# Changing a helical minibinder against an Aspergillus barrel protein

The target is a stress-response A/B barrel domain-containing protein from Aspergillus, and the sequence used may be just one domain of it. The site is a mostly helical patch of its surface, where small side chains lie among acidic and aromatic ones.

Target sequence: MPVYHIALFKLKSDADPKSVRQWQDLAHAMVGKVPGLLELQAGPPVELTAPMAKGYDMGVVVLVDYVETLATFFTHPSHDEVHELYMQVCEQGSTIGYDIEF

Starting binder, 87 residues: MSEEELSQELYYHIRKFIIIYMALAYLFRRLMRLMRRLRSSSSSGSGGGGSEEEEEDTAEIMRLLREIRRFMRIMARLLAPIIALLQ

Structure prediction before any mutation:
């Protein structure tokens, strides 16, 4: 059964916009590198519904083929690069993760 | 490298190891459930040889075994930096 992995992030007040863009670009580039990773989308809240985003500044939606592929995703070397930028630009401790099997 | 940086680096590697450990536990539980289901089907002697459900279960068992092997290799790879940092 495929899985959506959904993550929501708050940016640091002093986050470098170039580093945030690099974070998004490296995340997108994981598609094709991680076995079983089918799709990844990342972006800020849509303007229309941004007031409902509860102060979260970035969302990531990942589609994987099996629930165990999430373990491959989180431990893959390409994810290490994404994690380094995450540590630079995001507030720690407020990140939300939510996974939906369908 | 400072003690704080070393602790943070070790923590990150341990978290990755734990993620793989949890995935392996999940895969083994799933494998055991399918093997029990397949044995139960055979034991009841249904006589419907080569049923699509049995073929699907067998294919899924083979997939799980390949994934377990792959995840064991990932676990071994993740262990090396942990051992190095503890020395």
């Amino acid at each position: 059964m495929p899985v959506y992995h959904i993550a929501l992030f708050k940016l640091k007040s002093d986050a470098d916009p170039k580093s945030v863009r690099q974070w998004q670009d490296l995340a997108h580039a994981m598609v094709g590198k991680v076995p079983g990773l089918l799709e990844l989308q990342a972006g800020p809240p849509v303007e229309l519904t941004a007031p409902m985003a509860k102060g979260y500044d970035m969302g990531v939606v990942v589609l994987v083929d099996y629930v165990e592929t999430l373990a491959t995703f989180f431990t893959h070397p390409s994810h290490d690069e994404v994690h380094e930028l995450y540590m630079q630009v995001c507030e720690q401790g407020s990140t939300i993760g939510y996974d939906i099997e369908f | 490298m400072s003690e704080e940086e070393l602790s943070q680096e070790l923590y990150y590697h341990i978290r990755k190891f734990i993620i793989i450990y949890m995935a392996l536990a999940y895969l083994f539980r799933r494998l055991m459930r399918l093997m029990r289901r397949l044995r139960s089907s055979s034991s009841s002697g249904s006589g419907g040889g080569g049923s699509e459900e049995e073929e699907e279960d067998t294919a899924e068992i083979m997939r799980l075994l390949r994934e377990i092997r792959r995840f064991m290799r990932i676990m071994a790879r993740l262990l090396a930096p942990i051992i190095a940092l503890l020395q």

The structures and binding outcomes here all come from a model's predictions, with no experiment behind them.

The binder starts with two helices against the site. On the first, Y12 and K16 reach target D80, I19 and I20 cover target A71 and T75, and Y26 and L27 meet target V67 and E68, respectively. The second helix contributes R63, R70, F71, R77 and L78, and also brings its E67 near the like-charged target E68.

Each design is made from the best one so far, the incumbent, and compared with it. Changes always refer to the binder, and target residues are labelled as such.

## I19V

I19, on the first helix, rests against target A71 and T75. Valine shortens it by one carbon. The change is predicted to be harmless but no improvement, so the starting design remains the incumbent. V19 touches the same two residues, suggesting that a slightly smaller branched hydrophobe can do this job.

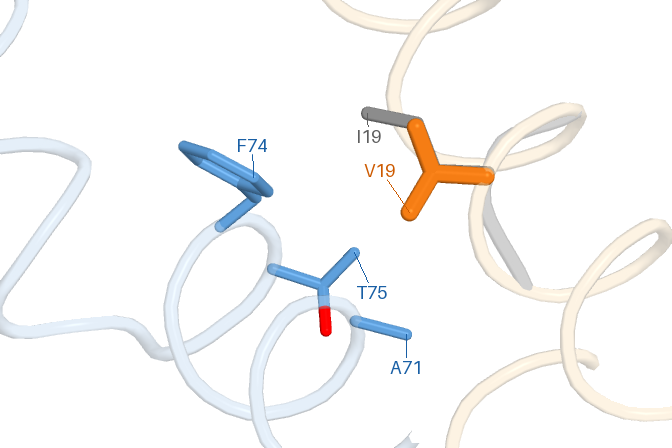
I19V beside target A71, F74 and T75, with the old side chain in gray, the new one in orange and the target's residues in blue. Only one of the repeated predictions is pictured each time, with dashes for its possible hydrogen bonds; only those that persist from model to model count as bonds in the text.

## R15F+L86Q

Neither R15 on the first helix nor L86 at the end of the second has a lasting contact with the target. Predicted affinity increases, and both changes enter the incumbent.

F15 lies against target F74, while Q86 makes no regular contact. Binder Y12 adds packing with target H79 and D80, Q8 reaches target M87, and L78 leaves target T75. The new pairing of aromatic rings is the likeliest source of the gain, although the two changes are not tested apart.

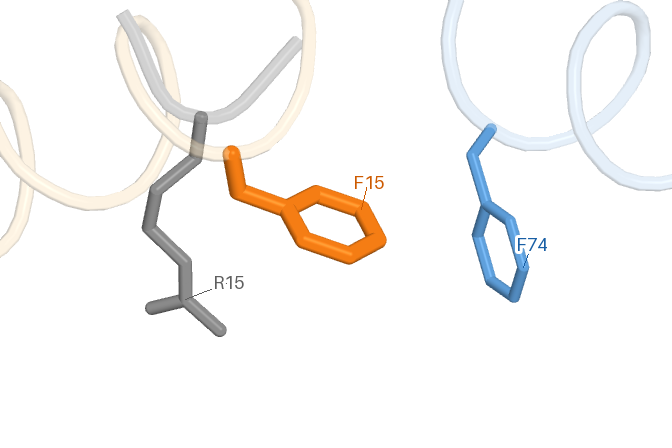
R15F with target F74.

## R63S+I74L

On the second helix, R63 lies against target Y66 and forms a salt bridge with target E68, while I74 only grazes target T75. This design is far inferior by the score. The model cannot place it on the target with confidence. Serine has neither arginine's reach nor its charge, a plausible cause, but I74L may contribute too.

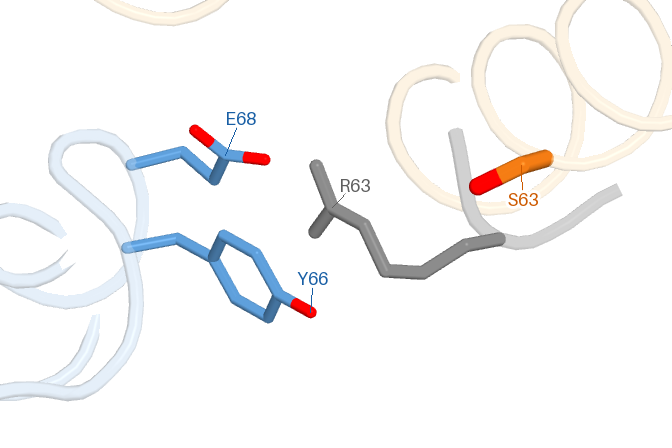
R63S with target Y66 and E68.

## K16R+R63V

Both changes involve salt bridges. K16 pairs with target D80 and leans on target T75, while R63 pairs with target E68 beside Y66. The result is expected to be a much weaker binder, and its placement is again uncertain. Arginine preserves the charge at position 16, whereas valine removes it at 63. That makes R63V the more natural suspect without clearing K16R.

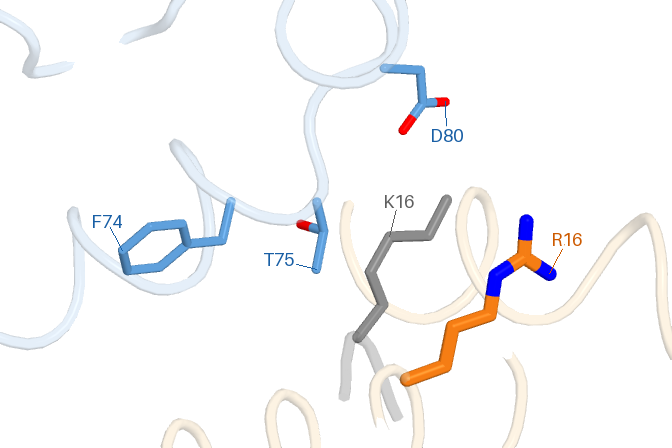
K16R, laid onto the earlier design's pose, with target F74, T75 and D80.

## A23Q

A23, on the first helix, just brushes target A71. Replacing it with glutamine is predicted to be very harmful.

Q23 does contact target E68 and A71, and binder Q8 picks up target Q92. However, three packing contacts disappear: binder Y12 with target D80, Y26 with target V67, and R63 with target Y66. The longer side chain probably wedges into a tight space and shifts the binder, so a local gain costs contacts at both ends of the site.

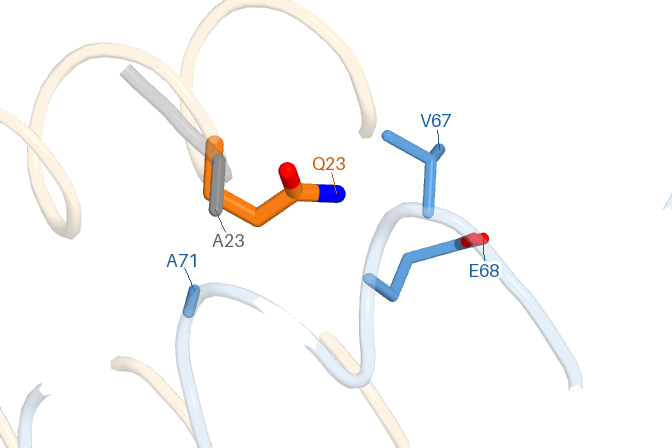
A23Q with target V67, E68 and A71.

## I20Y+R70T

I20 covers target A71 and T75, and R70 both hydrogen-bonds to target T72 and rests on it. Predicted affinity decreases sharply.

Y20 keeps both neighbors, but T70 has no lasting target contact, and binder Y12 stops packing against target D80. Binder L78 returns to target T75 and E67 moves away from target E68, yet neither rescues the design. A bulky ring at 20 and a shorter reach at 70 could each be responsible.

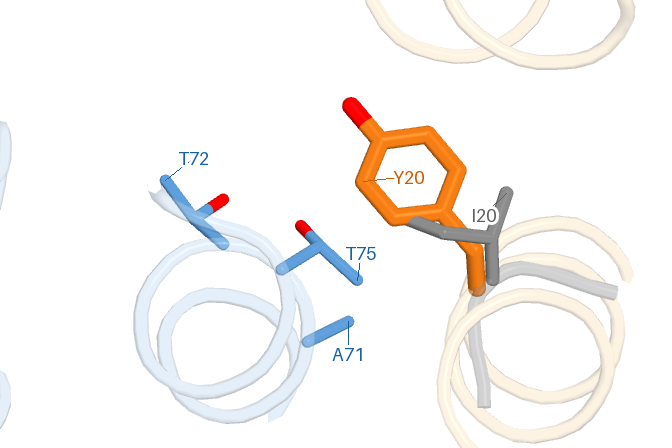
I20Y with target A71, T72 and T75.

## I20F

Here the isoleucine over target A71 and T75 is changed alone. The design is inferior by the score. F20 makes only glancing contact with those residues, and binder R70 no longer packs against target T72. Both aromatic replacements at 20 appear in poorer designs, which suggests that a compact aliphatic side chain fits this surface better than a rigid ring.

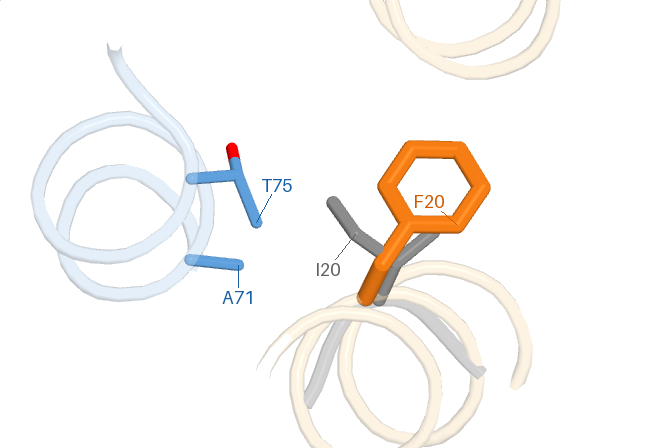
I20F with target A71 and T75.

## F15V+E60F

F15 sits against target F74, whereas E60, on the second helix, has no regular partner on the target. Together the changes are predicted to be very harmful, and no reliable binding arrangement emerges. Valine may be too short to replace the ring contact, though the effect of the new phenylalanine at 60 cannot be separated out.

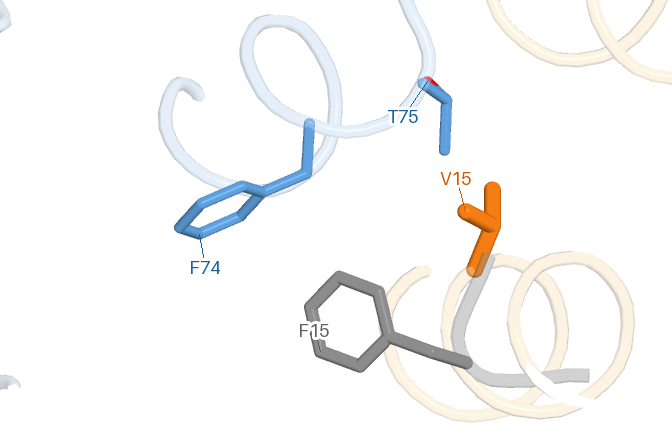
F15V, laid onto the earlier design's pose, with target F74 and T75.

## A23P

The alanine that skims target A71 now becomes proline. The design is expected to be a far weaker binder, and the model finds no convincing position for it. Proline lacks the backbone NH needed for helical hydrogen bonding, so it probably distorts the first helix. With A23Q, this suggests that position 23 needs to be both small and comfortable in a helix.

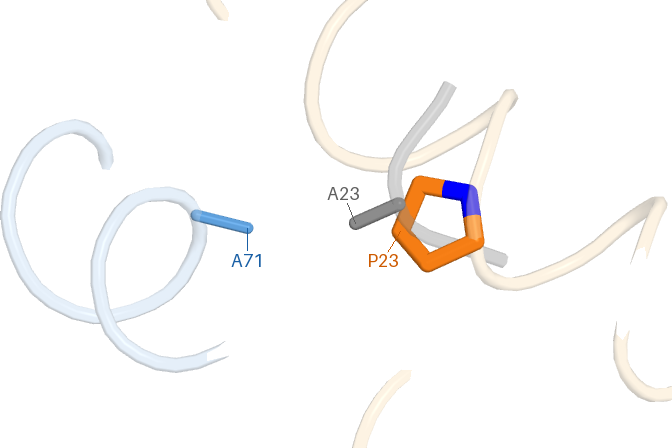
A23P with target A71.

## F15M+I19R

In the incumbent, F15 and I19 both contact target F74, and I19 also touches target A71. Predicted affinity decreases steeply.

M15 makes no lasting contact. R19 still meets target F74 but not A71, and binder Y12 loses its packing with target D80. The pair seems to weaken a hydrophobic cluster by removing a ring and introducing a charge, although their separate costs are unknown.

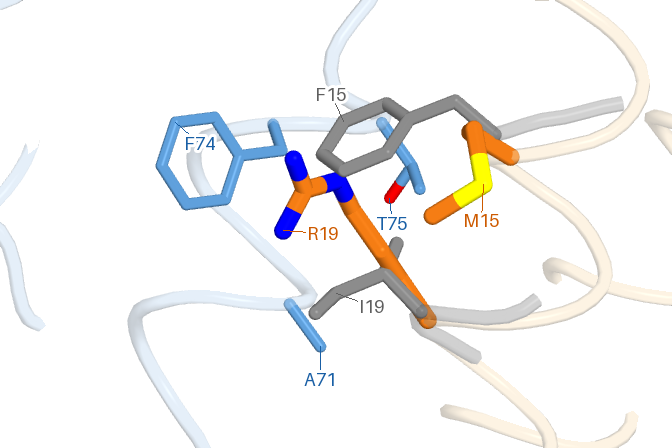
I19R and F15M with target A71, F74 and T75.

## Y12D

Y12 hydrogen-bonds to target H79 and D80, and its ring nestles against both of them and target H83. By the score, the aspartate design is greatly inferior.

D12 retains only a faint contact with target H83, and binder I19 slips off target F74. Aspartate is probably too short to replace tyrosine's interactions, and its negative charge is a poor match for the neighborhood of target D80.

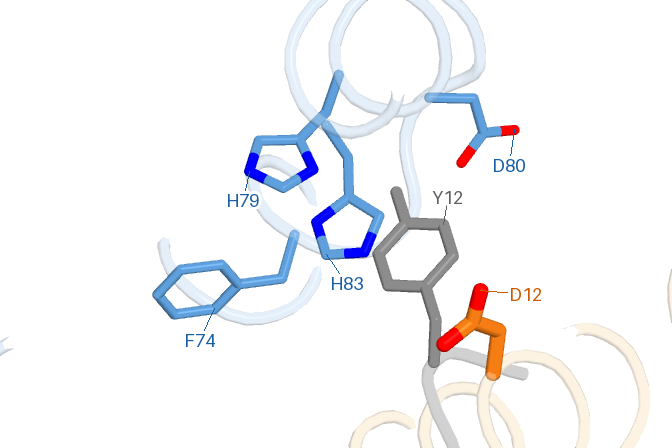
Y12D with target F74, H79, D80 and H83.

## Y12F+F71Q

Y12F removes the hydroxyl from the residue that hydrogen-bonds to target H79 and D80. F71Q replaces a second-helix ring lying across target E68 and A71. A much weaker binder is expected, and the model cannot settle on how it docks. Losing the hydroxyl, the hydrophobic cover or both could explain this, so the design does not isolate the hydroxyl's value.

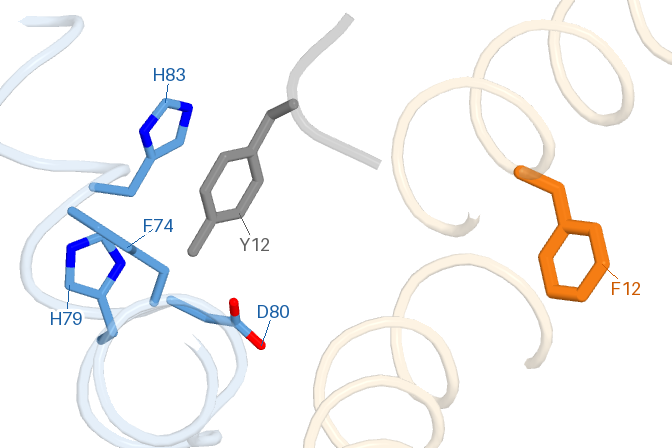
Y12F, laid onto the earlier design's pose, with target F74, H79, D80 and H83.

## F71H

Binder F71, which covers target E68 and A71, is now changed alone. Histidine here is predicted to be severely harmful, and the complex has no dependable geometry. Histidine is aromatic but smaller and more polar than phenylalanine, so a ring alone appears insufficient. Hydrophobic surface probably matters.

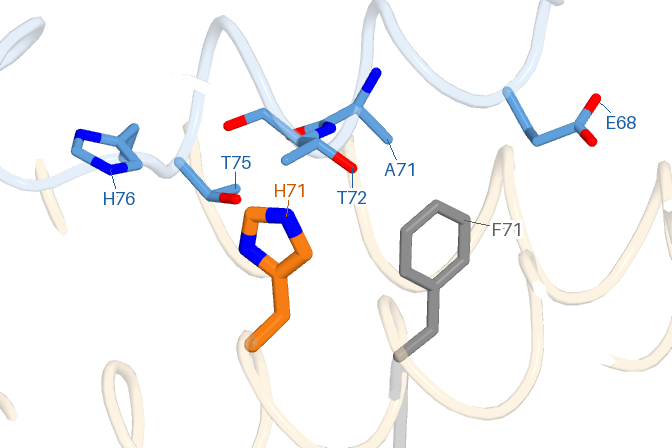
F71H, laid onto the earlier design's pose, with target E68, A71, T72, T75 and H76.

## L27Y

L27, on the first helix, rests against target E68. With tyrosine in its place, predicted affinity decreases greatly.

Y27 still touches target E68, and binder Q8 gains target Q92. But binder Y26 leaves target V67, and R63 loses both its packing with target Y66 and its salt bridge to target E68. The large ring likely crowds this end of the interface and displaces its neighbors.

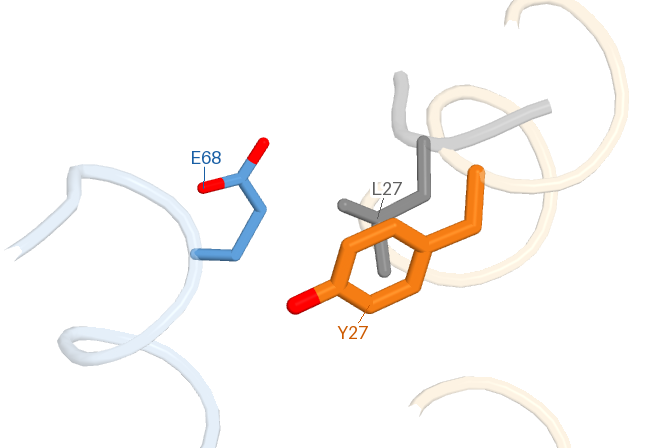
L27Y with target E68.

## F71N

Asparagine replaces the binder phenylalanine over target E68 and A71. This design ranks far below the incumbent and is expected to be a much weaker binder.

N71 has no lasting target contact. Binder R70 loses its hydrogen bond to target T72, I19 leaves target F74, and Y12 stops packing against target D80. These scattered losses suggest that a large hydrophobe at 71 helps seat the whole binder.

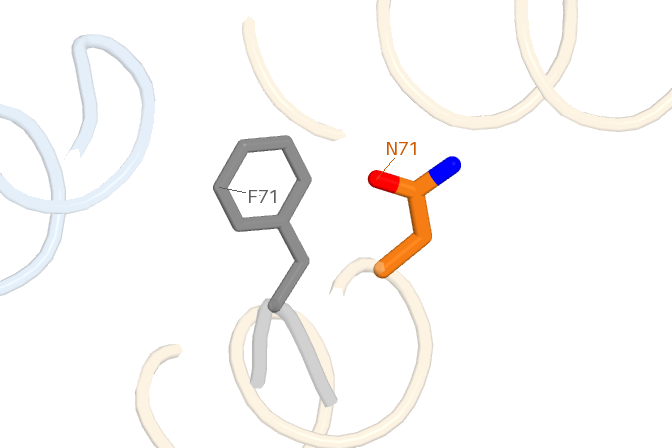
F71N, with the old binder laid onto the new pose and no target residue close enough to be drawn.

## R63L+F71I

Aliphatic residues replace R63, which contacts target Y66 and E68, and F71, which contacts target E68 and A71. The pair is predicted to be harmful.

L63 makes no regular contact, and I71 only skims target E68, A71 and T72. Binder I74 gains target T72, while R70 loses it and I20 leaves target A71. The setback is milder than with the polar replacements at 71, perhaps because isoleucine preserves some hydrophobic cover. The design also shows that the model can still place a binder lacking R63, so that loss may not fully explain the designs carrying R63S and R63V.

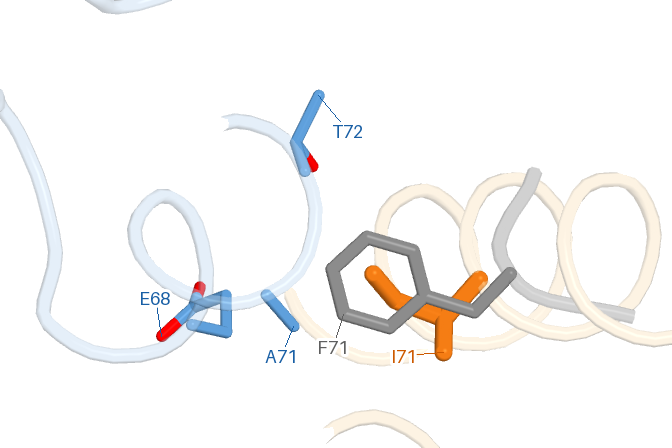
F71I with target E68, A71 and T72.

## L27I

The leucine against target E68 becomes its isomer, with the branch nearer the backbone. This design is superior by the score and becomes the incumbent.

I27 keeps the contact with target E68. Binder R70 trades its hydrogen bond and packing with target T72 for a contact with P35 in a target loop, and I20 leaves target A71. These contacts do not clearly explain the gain, though a subtly better fit without extra bulk is possible.

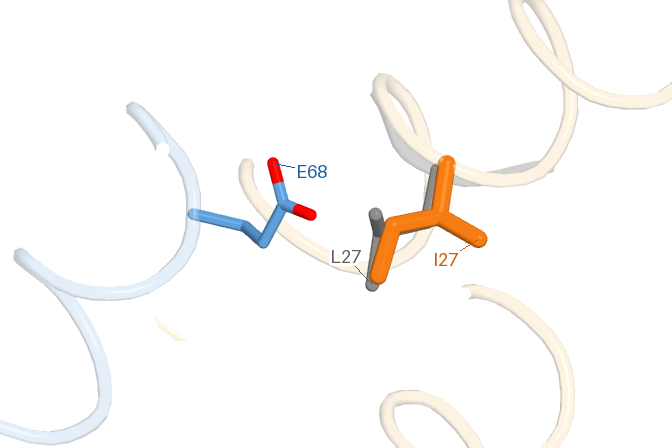
L27I with target E68.

## The final design

The best design carries R15F+L27I+L86Q. It is expected to be a stronger binder than the starting design, and the model is confident in its interface.

Final sequence: MSEEELSQELYYHIFKFIIIYMALAYIFRRLMRLMRRLRSSSSSGSGGGGSEEEEEDTAEIMRLLREIRRFMRIMARLLAPIIALQQ

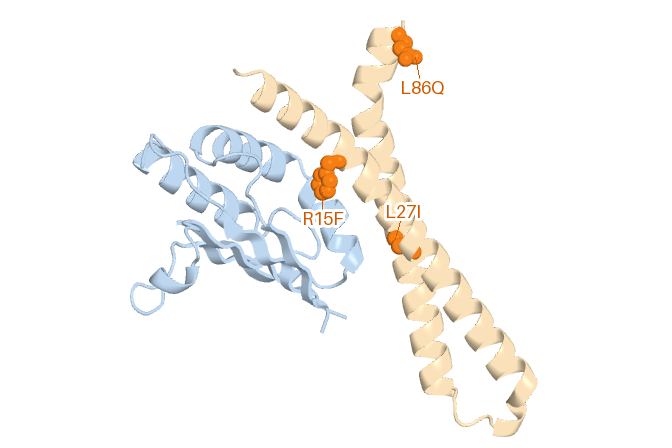
The whole final complex, with the target in pale blue, the binder in pale orange and the side chains that differ from the start as orange spheres.

## What this target wants from a binder

The predictions favor a hydrophobic center over target A71, F74 and T75. On the binder, that means phenylalanine at 71, probably phenylalanine at 15, isoleucine or valine at 19, and isoleucine at 20. Position 23 does best as a small, helix-friendly alanine.

At one end, the predictions favor binder Y12 among target H79, D80 and H83, with K16 supplying a positive charge to target D80. At the other, they favor a compact I27 and a long, positive R63 beside target E68, with Y26 on target V67. The evidence for K16 and R63 comes only from paired changes, and Y26 is never varied. Binder Q8, R70, I74 and R77 complete the modelled interface, but none is tested alone.

The predictions argue against aromatic rings at binder positions 20 and 27, glutamine or proline at 23, aspartate at 12, and polar residues at 71. They favor side chains that fit the available space while leaving the contacts at both ends of the site intact.